A minibinder against cytochrome c6

A phenylalanine on a surface loop marks the binding site on chloroplastic cytochrome c6 from Arabidopsis thaliana, the target of this 89-residue minibinder. All structures here are computational predictions, and all outcomes are calculated from their interfaces rather than measured.

Target sequence: QTLDIQRGATLFNRACIGCHDTGGNIIQPGATLFTKDLERNGVDTEEEIYRVTYFGKGRMPGFGEKCTPRGQCTFGPRLQDEEIKLLAEFVKFQADQGWPTVSTD

Starting binder: SSSNYRLLPVPLKKNKLGRPRVLVVARDKETGEERVQVLTFKSKKEMKKWLKENGFPLTEEQFEEAKKWVEKNLPPEYRSQVDFEALLQ

Predicted complex (target, then binder):
Amino acid sequence: QTLDIQRGATLFNRACIGCHDTGGNIIQPGATLFTKDLERNGVDTEEEIYRVTYFGKGRMPGFGEKCTPRGQCTFGPRLQDEEIKLLAEFVKFQADQGWPTVSTD
Amino acid sequence: SSSNYRLLPVPLKKNKLGRPRVLVVARDKETGEERVQVLTFKSKKEMKKWLKENGFPLTEEQFEEAKKWVEKNLPPEYRSQVDFEALLQ
Repeated sequence: QTLDIQRGATLFNRACIGCHDTGGNIIQPGATLFTKDLERNGVDTEEEIYRVTYFGKGRMPGFGEKCTPRGQCTFGPRLQDEEIKLLAEFVKFQADQGWPTVSTD
Repeated sequence: SSSNYRLLPVPLKKNKLGRPRVLVVARDKETGEERVQVLTFKSKKEMKKWLKENGFPLTEEQFEEAKKWVEKNLPPEYRSQVDFEALLQ
């Protein structure tokens, strides 16, 4: 795997895995990160994944520094633009492969 | 400035990856709408700072509210991850 994918996996495990373990969605079962659900929800490109991660959508909070309104955004620490880019790349990469297990340190 | 949200933070135990995490239940003060997030932190220091700034330690009423919410709303795999010892301190 590329270095960028491993960095994305580390960020995903740190920030996203609580709700999206193995590409699922504990809070909204029909809004998983698998390709079928990404396509149905209009979030199936790296660019759209970035936008949703940055600004949020529905019950998914946004993590961007400029995310508004506050209720749509994480109540925790925000992520830098580069971190969100890495996450979007990782999510798209995993969705294209069907969410195989990723080894982490 | 002032938040429109009432936060009920619930510390979680570290998992095998050693992630410092907090489940937060946020209720909109005007509409009553409830949002649930799991926050992950870079370090225990960052988590503790966030907790202190966001309503931790809980009052006795908040502790009972958190306990009831967890029992009612969390999937079983997450219920065992709640750090009830941290909630009592």

At the start, binder residues Y5, L7, A26, Q37 and W50 surround target F75. Each step makes replacements in the template, the best binder so far, and they carry forward only when the variant becomes the new template.

Step 1 replaces F with M at position 63, in the second helix, where F63 has no lasting target contact. The ranking is essentially unchanged, and the variant's placement is too uncertain to interpret.

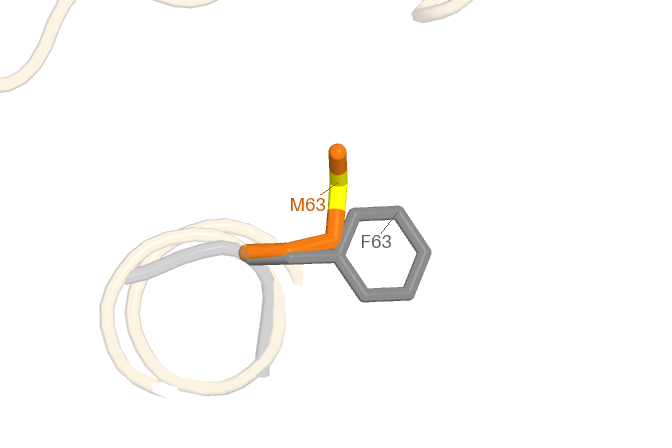
F to M at position 63, with the old binder overlaid on the new pose and the old side chain gray, the new orange and target residues blue, though none is close enough here. Throughout, dashed lines are the polar contacts of just the one model drawn; only those that persist from model to model count as bonds in the text.

Step 2 combines L to S at position 17 with Q to W at position 37. L17, in a loop, touches target N13, while Q37, on the third strand, lies against target P61, T74 and F75 and hydrogen-bonds to T74 and the C73 and F75 backbone. The variant is predicted to bind more weakly and has no reliable pose. Tryptophan may fit poorly among these polar groups, but either replacement could be responsible.

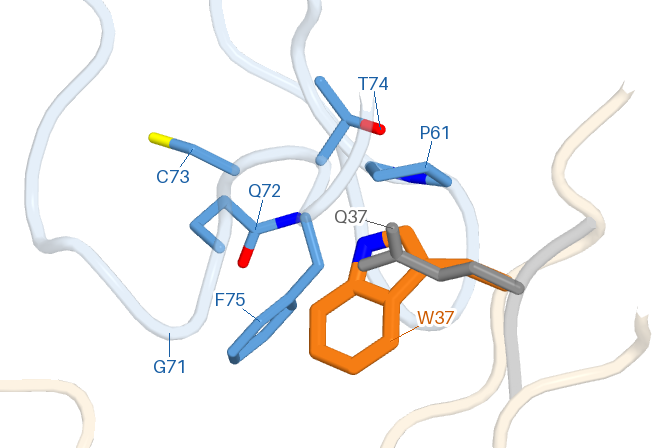
Q to W at position 37, with target P61, C73, T74 and F75.

Step 3 changes W to F at position 50, in the first helix, where W50 rests on target F75 and bonds to its backbone. Computed binding goes down slightly. The pose is uncertain, but a smaller ring with no hydrogen-bond donor is a plausible cause.

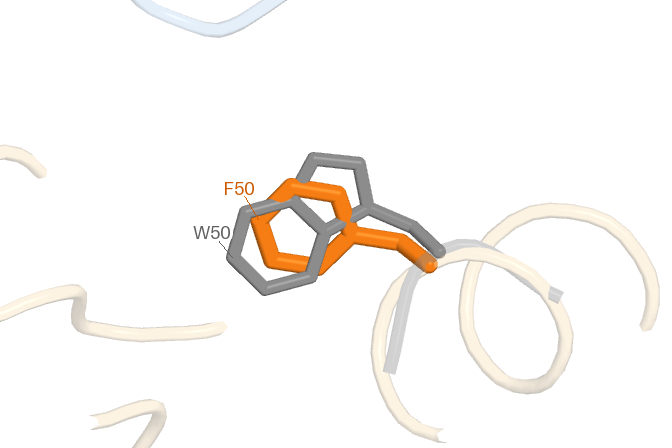
W to F at position 50, with the old binder overlaid and no target residue nearby.

In step 4, E to M at position 77 alters a third-helix residue without stable target contacts. The design ranks worse and cannot be placed with confidence. The contacts offer no explanation.

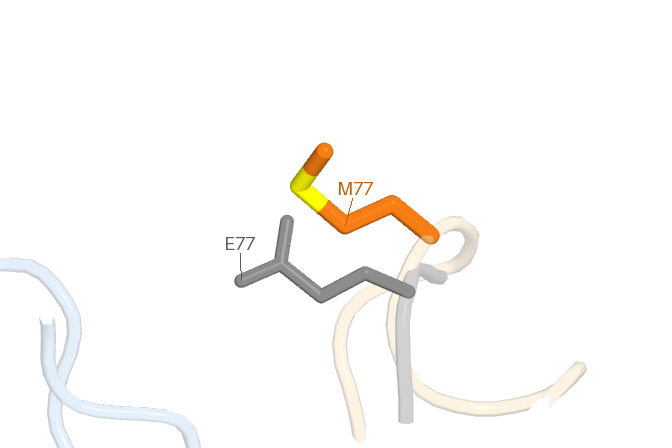
E to M at position 77, with the old binder overlaid and no target residue in range.

Step 5 pairs Q to E at position 37, against the target's F75 loop, with P to E at position 57, a loop site off the interface. The modelled interaction gets stronger, and this becomes the template. E37 keeps the bonds to target T74 and F75 but loses the C73 bond and F75 packing. The pose shifts, so that binder E34 forms a salt bridge with target R59 and binder Y5 meets target R70, which loses its bond to binder S3. The salt bridge may help, but neither replacement can be credited alone.

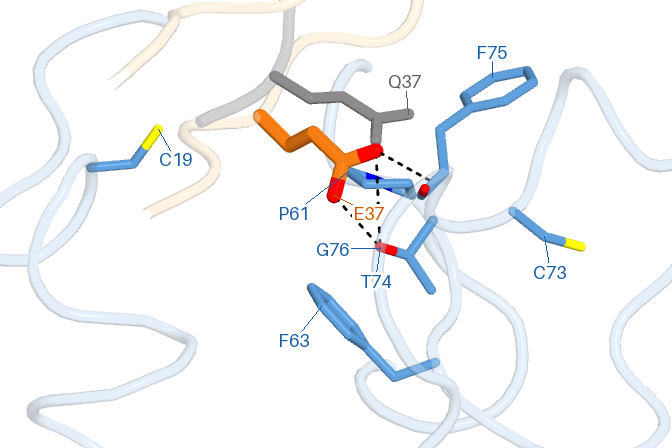
Q to E at position 37, with target P61, C73, T74 and F75.

Step 6 makes V to P at position 24, a second-strand site without steady contact, and E to Q at position 37, beside target P61 and T74. Computed binding holds level. Both new residues meet target F75, but binder Y5 and L7 leave it as the pose shifts, so gains may cancel losses.

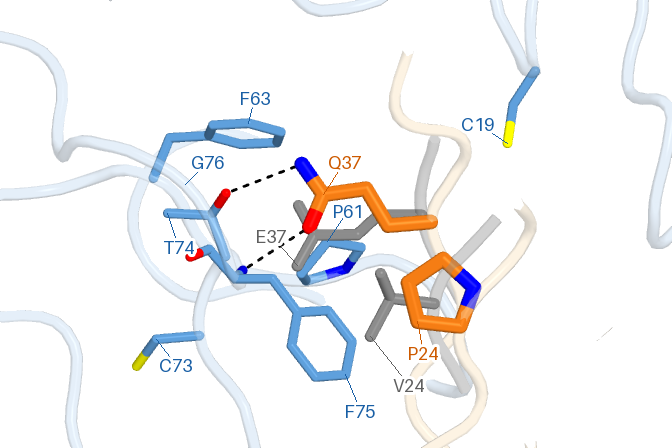
E to Q at position 37 and V to P at position 24, with target P61, T74 and F75.

Step 7 changes P to N at position 75, in a binder loop that grazes target I26. The design ranks about the same. N75 bonds to the backbone of target N25, I26 and I27 and lies against I26, I27 and P29. Binder Y5 meanwhile loses target R70 and F75, perhaps offsetting this.

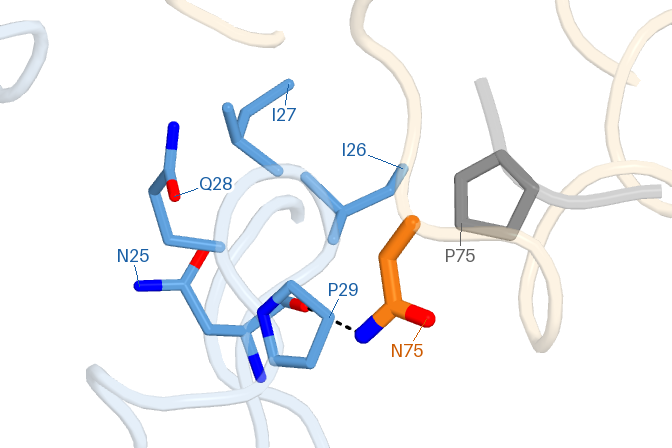
P to N at position 75, with target N25, I26, I27 and P29.

Step 8 joins Y to S at position 5 with N to Y at position 73. Y5, on the first strand, covers target R70, G71 and F75, and N73, in the second helix, hydrogen-bonds to target R59. The variant is predicted to bind far more weakly. No dependable pose emerges, though losing both the ring and the polar partner could explain the drop.

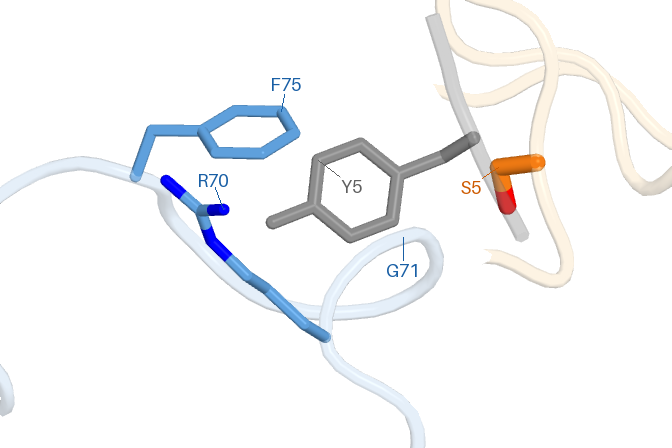
Y to S at position 5, with target R70, G71 and F75.

Step 9 makes Y to S at position 5 alone, removing the same ring. The modelled interaction gets slightly weaker. S5 only brushes target G71, suggesting a modest cost from lost packing. The larger drop in step 8 therefore probably involves binder Y73, alone or together with S5.

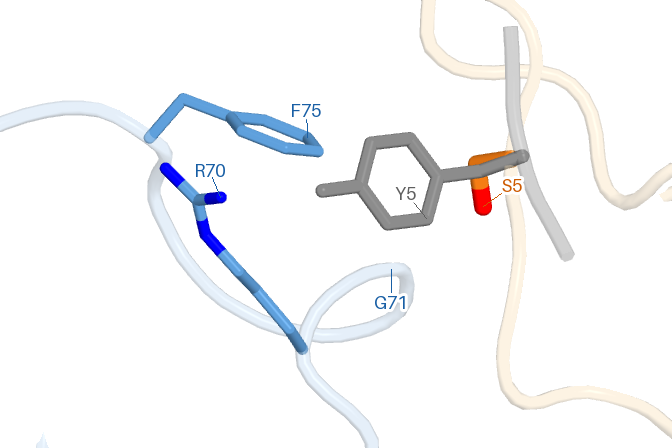
Y to S at position 5, beside target R70, G71 and F75.

Step 10 introduces A to W at position 26 and E to W at position 34, strand sites that respectively touch target F75 and pair with target R59. Computed binding goes down sharply, and the pose is unresolved. Crowding and a lost salt bridge are both plausible causes.

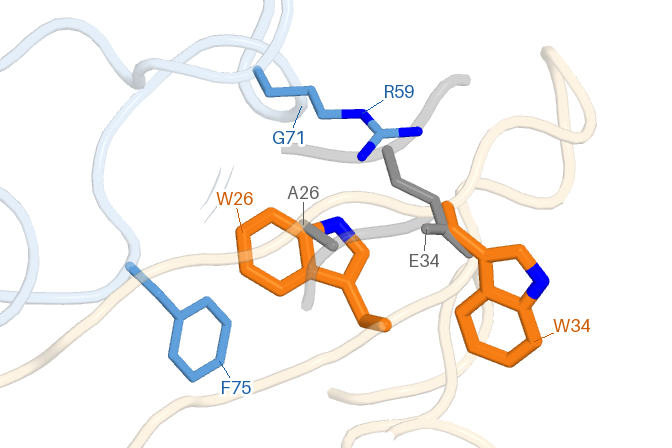
A to W at position 26 and E to W at position 34, with target R59, G71 and F75.

Step 11 combines R to K at position 35 with E to Q at position 37. On the third strand, R35 bonds to the target G58 backbone and touches G58, R59 and Q72, while E37 bonds to target T74 and F75. The variant is predicted to bind more tightly and becomes the template. K35 adds a bond to the target M60 backbone and contact with P61, Q37 regains packing against target F75, and binder V36 meets target R59. Lysine's compact charged tip may suit the backbone carbonyls here.

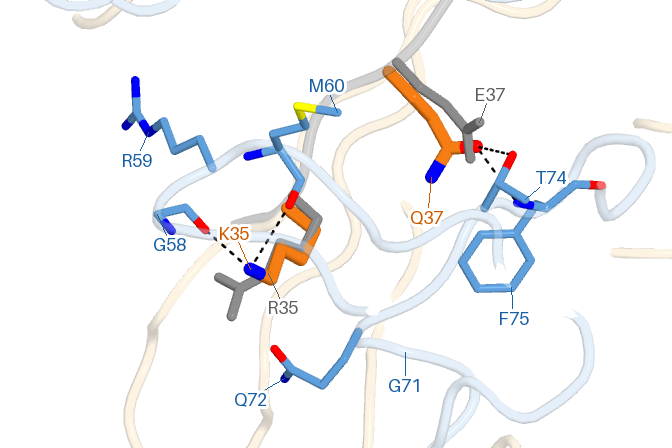
R to K at position 35 and E to Q at position 37, with target G58, R59, M60, T74 and F75.

Step 12 makes Y to W at position 5, over target R70, G71 and F75, and Q to E at position 37, against target P61, T74 and F75. The ranking hardly moves. W5 keeps the same partners, suggesting that either ring serves. Binder E37 and L39 no longer lie against target F75, but binder W50 gains a bond to its backbone.

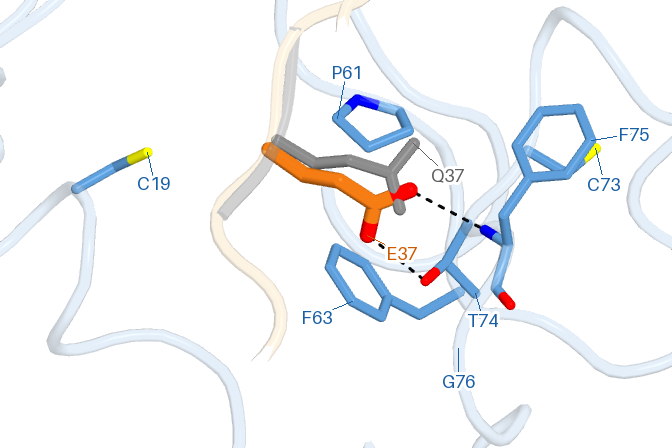
Q to E at position 37, with target P61, T74 and F75.

Step 13 pairs Q to N at position 37, against the same target loop, with E to K at position 77, off the interface. The design ranks slightly worse. N37 keeps the hydrogen bonds but loses packing against target F75, possibly because it is shorter. K77 finds no stable partner, though it may still contribute.

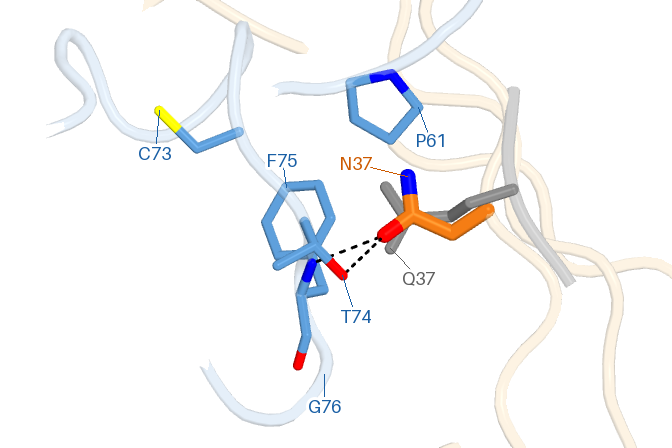
Q to N at position 37, with target P61, T74 and F75.

Step 14 changes K to R at position 35, where lysine bonds to the backbone of target G58 and M60. The modelled interaction gets weaker. Arginine misses the M60 bond, and binder V36 loses target R59. This isolated reversal points to lysine as a source of the gain in step 11.

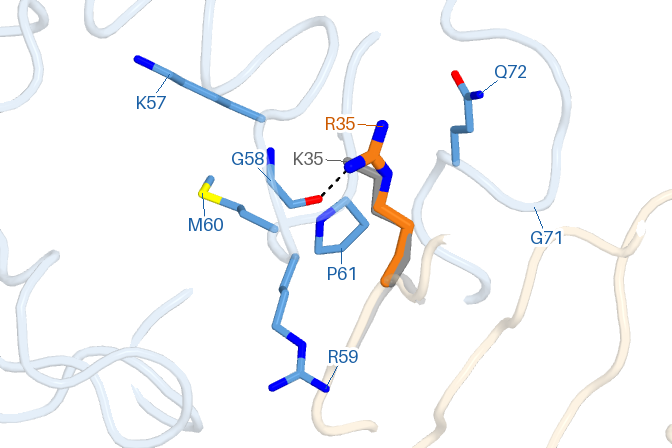
K to R at position 35, with target G58, R59, M60 and P61.

Step 15 makes F to L at position 63, away from the target, and L to I at position 74, a loop site skimming target I27. Computed binding is little changed. L63 remains off the interface and I74 only grazes target I26 and I27. Contacts gained elsewhere bring no evident benefit.

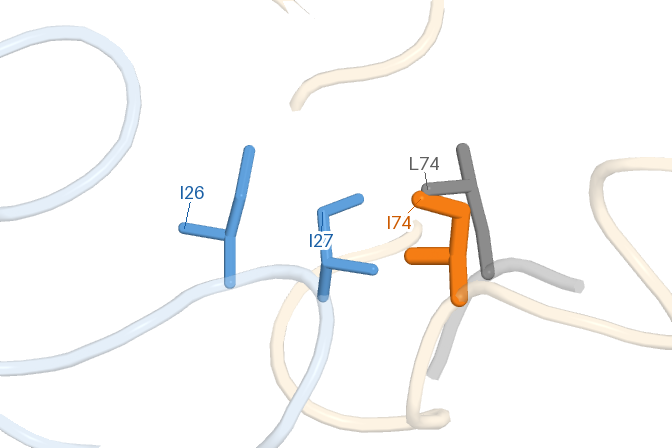
L to I at position 74, with target I26 and I27.

Step 16 revisits P to N at position 75, where proline still brushes target I26. Computed binding goes up, and the variant becomes the template. N75 makes the same contacts as in step 7, while binder W69, N73 and L74 gain packing against target I27, R59 and I26, respectively. Unlike proline, asparagine has a backbone NH to offer the target loop. The benefit apparently depends on context: the template now carries K35 and Q37, and binder Y5 loses no contacts this time.

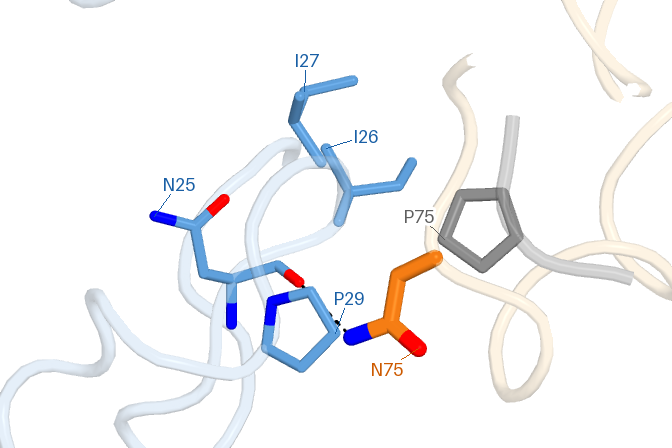
P to N at position 75, beside target N25, I26, I27 and P29.

In step 17, D to N at position 28 alters a second-strand residue at the edge of target Q72. The design ranks about the same. N28 is equally peripheral, so charge here seems to matter little.

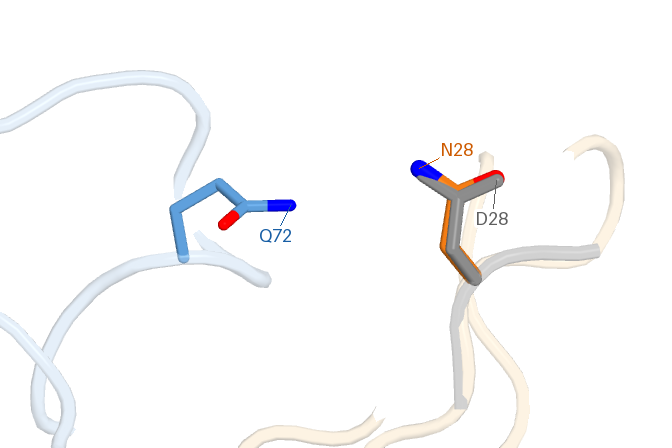
D to N at position 28, with target Q72.

Step 18 couples V to P at position 24, now touching target F75, with K to E at position 72, a second-helix site without a steady partner. The modelled interaction stays similar. Neither new residue holds a target contact, suggesting that the V24 contact is dispensable.

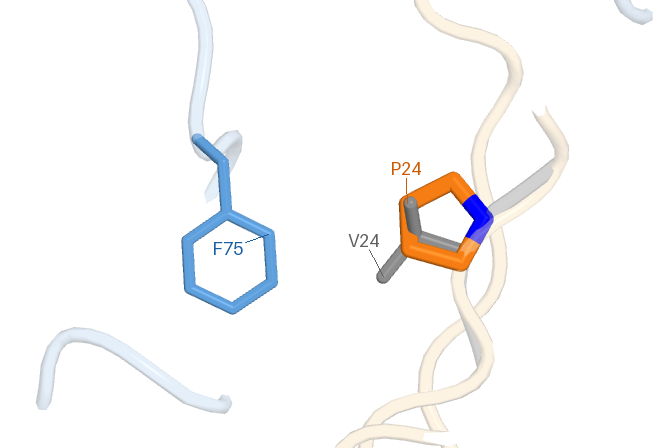
V to P at position 24, with target F75.

Step 19 combines L to K at position 17, now off the interface, with V to P at position 24, against target F75. Computed binding again stays level. Neither new residue engages the target, consistent with a minor role for V24.

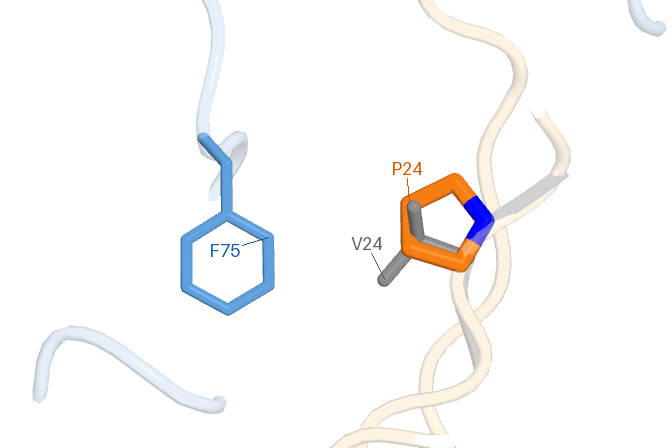
V to P at position 24, beside target F75.

The best design is the template from step 16, which carries R to K at position 35, P to E at position 57 and P to N at position 75. It ranks far better than the start, and its predicted interface is moderately confident.

Final binder: SSSNYRLLPVPLKKNKLGRPRVLVVARDKETGEEKVQVLTFKSKKEMKKWLKENGFELTEEQFEEAKKWVEKNLNPEYRSQVDFEALLQ

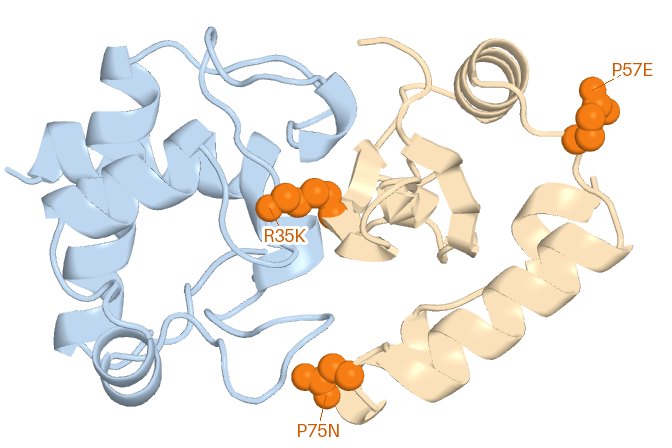
The final complex, with the target pale blue, the binder pale orange and side chains that differ from the start as orange spheres.

The predictions favor a binder that encloses target F75 with nonpolar side chains and hydrogen-bonds to the backbone of the target's loops. Around F75, this means an aromatic ring at binder position 5, tryptophan at 50, probably a small residue at 26, and glutamine or glutamate at 37. Lysine is preferred to arginine at binder position 35, where it reaches target G58 and M60, while binder E34 and N73 give target R59 acidic and polar partners. Asparagine at binder position 75 pairs with target N25 to I27, with a benefit seen only alongside K35 and Q37. The predictions disfavor trimming the rings at binder positions 5 and 50. They also argue against bulky aromatics at 26, 34, 37 and 73, although each of those appears only in a paired replacement.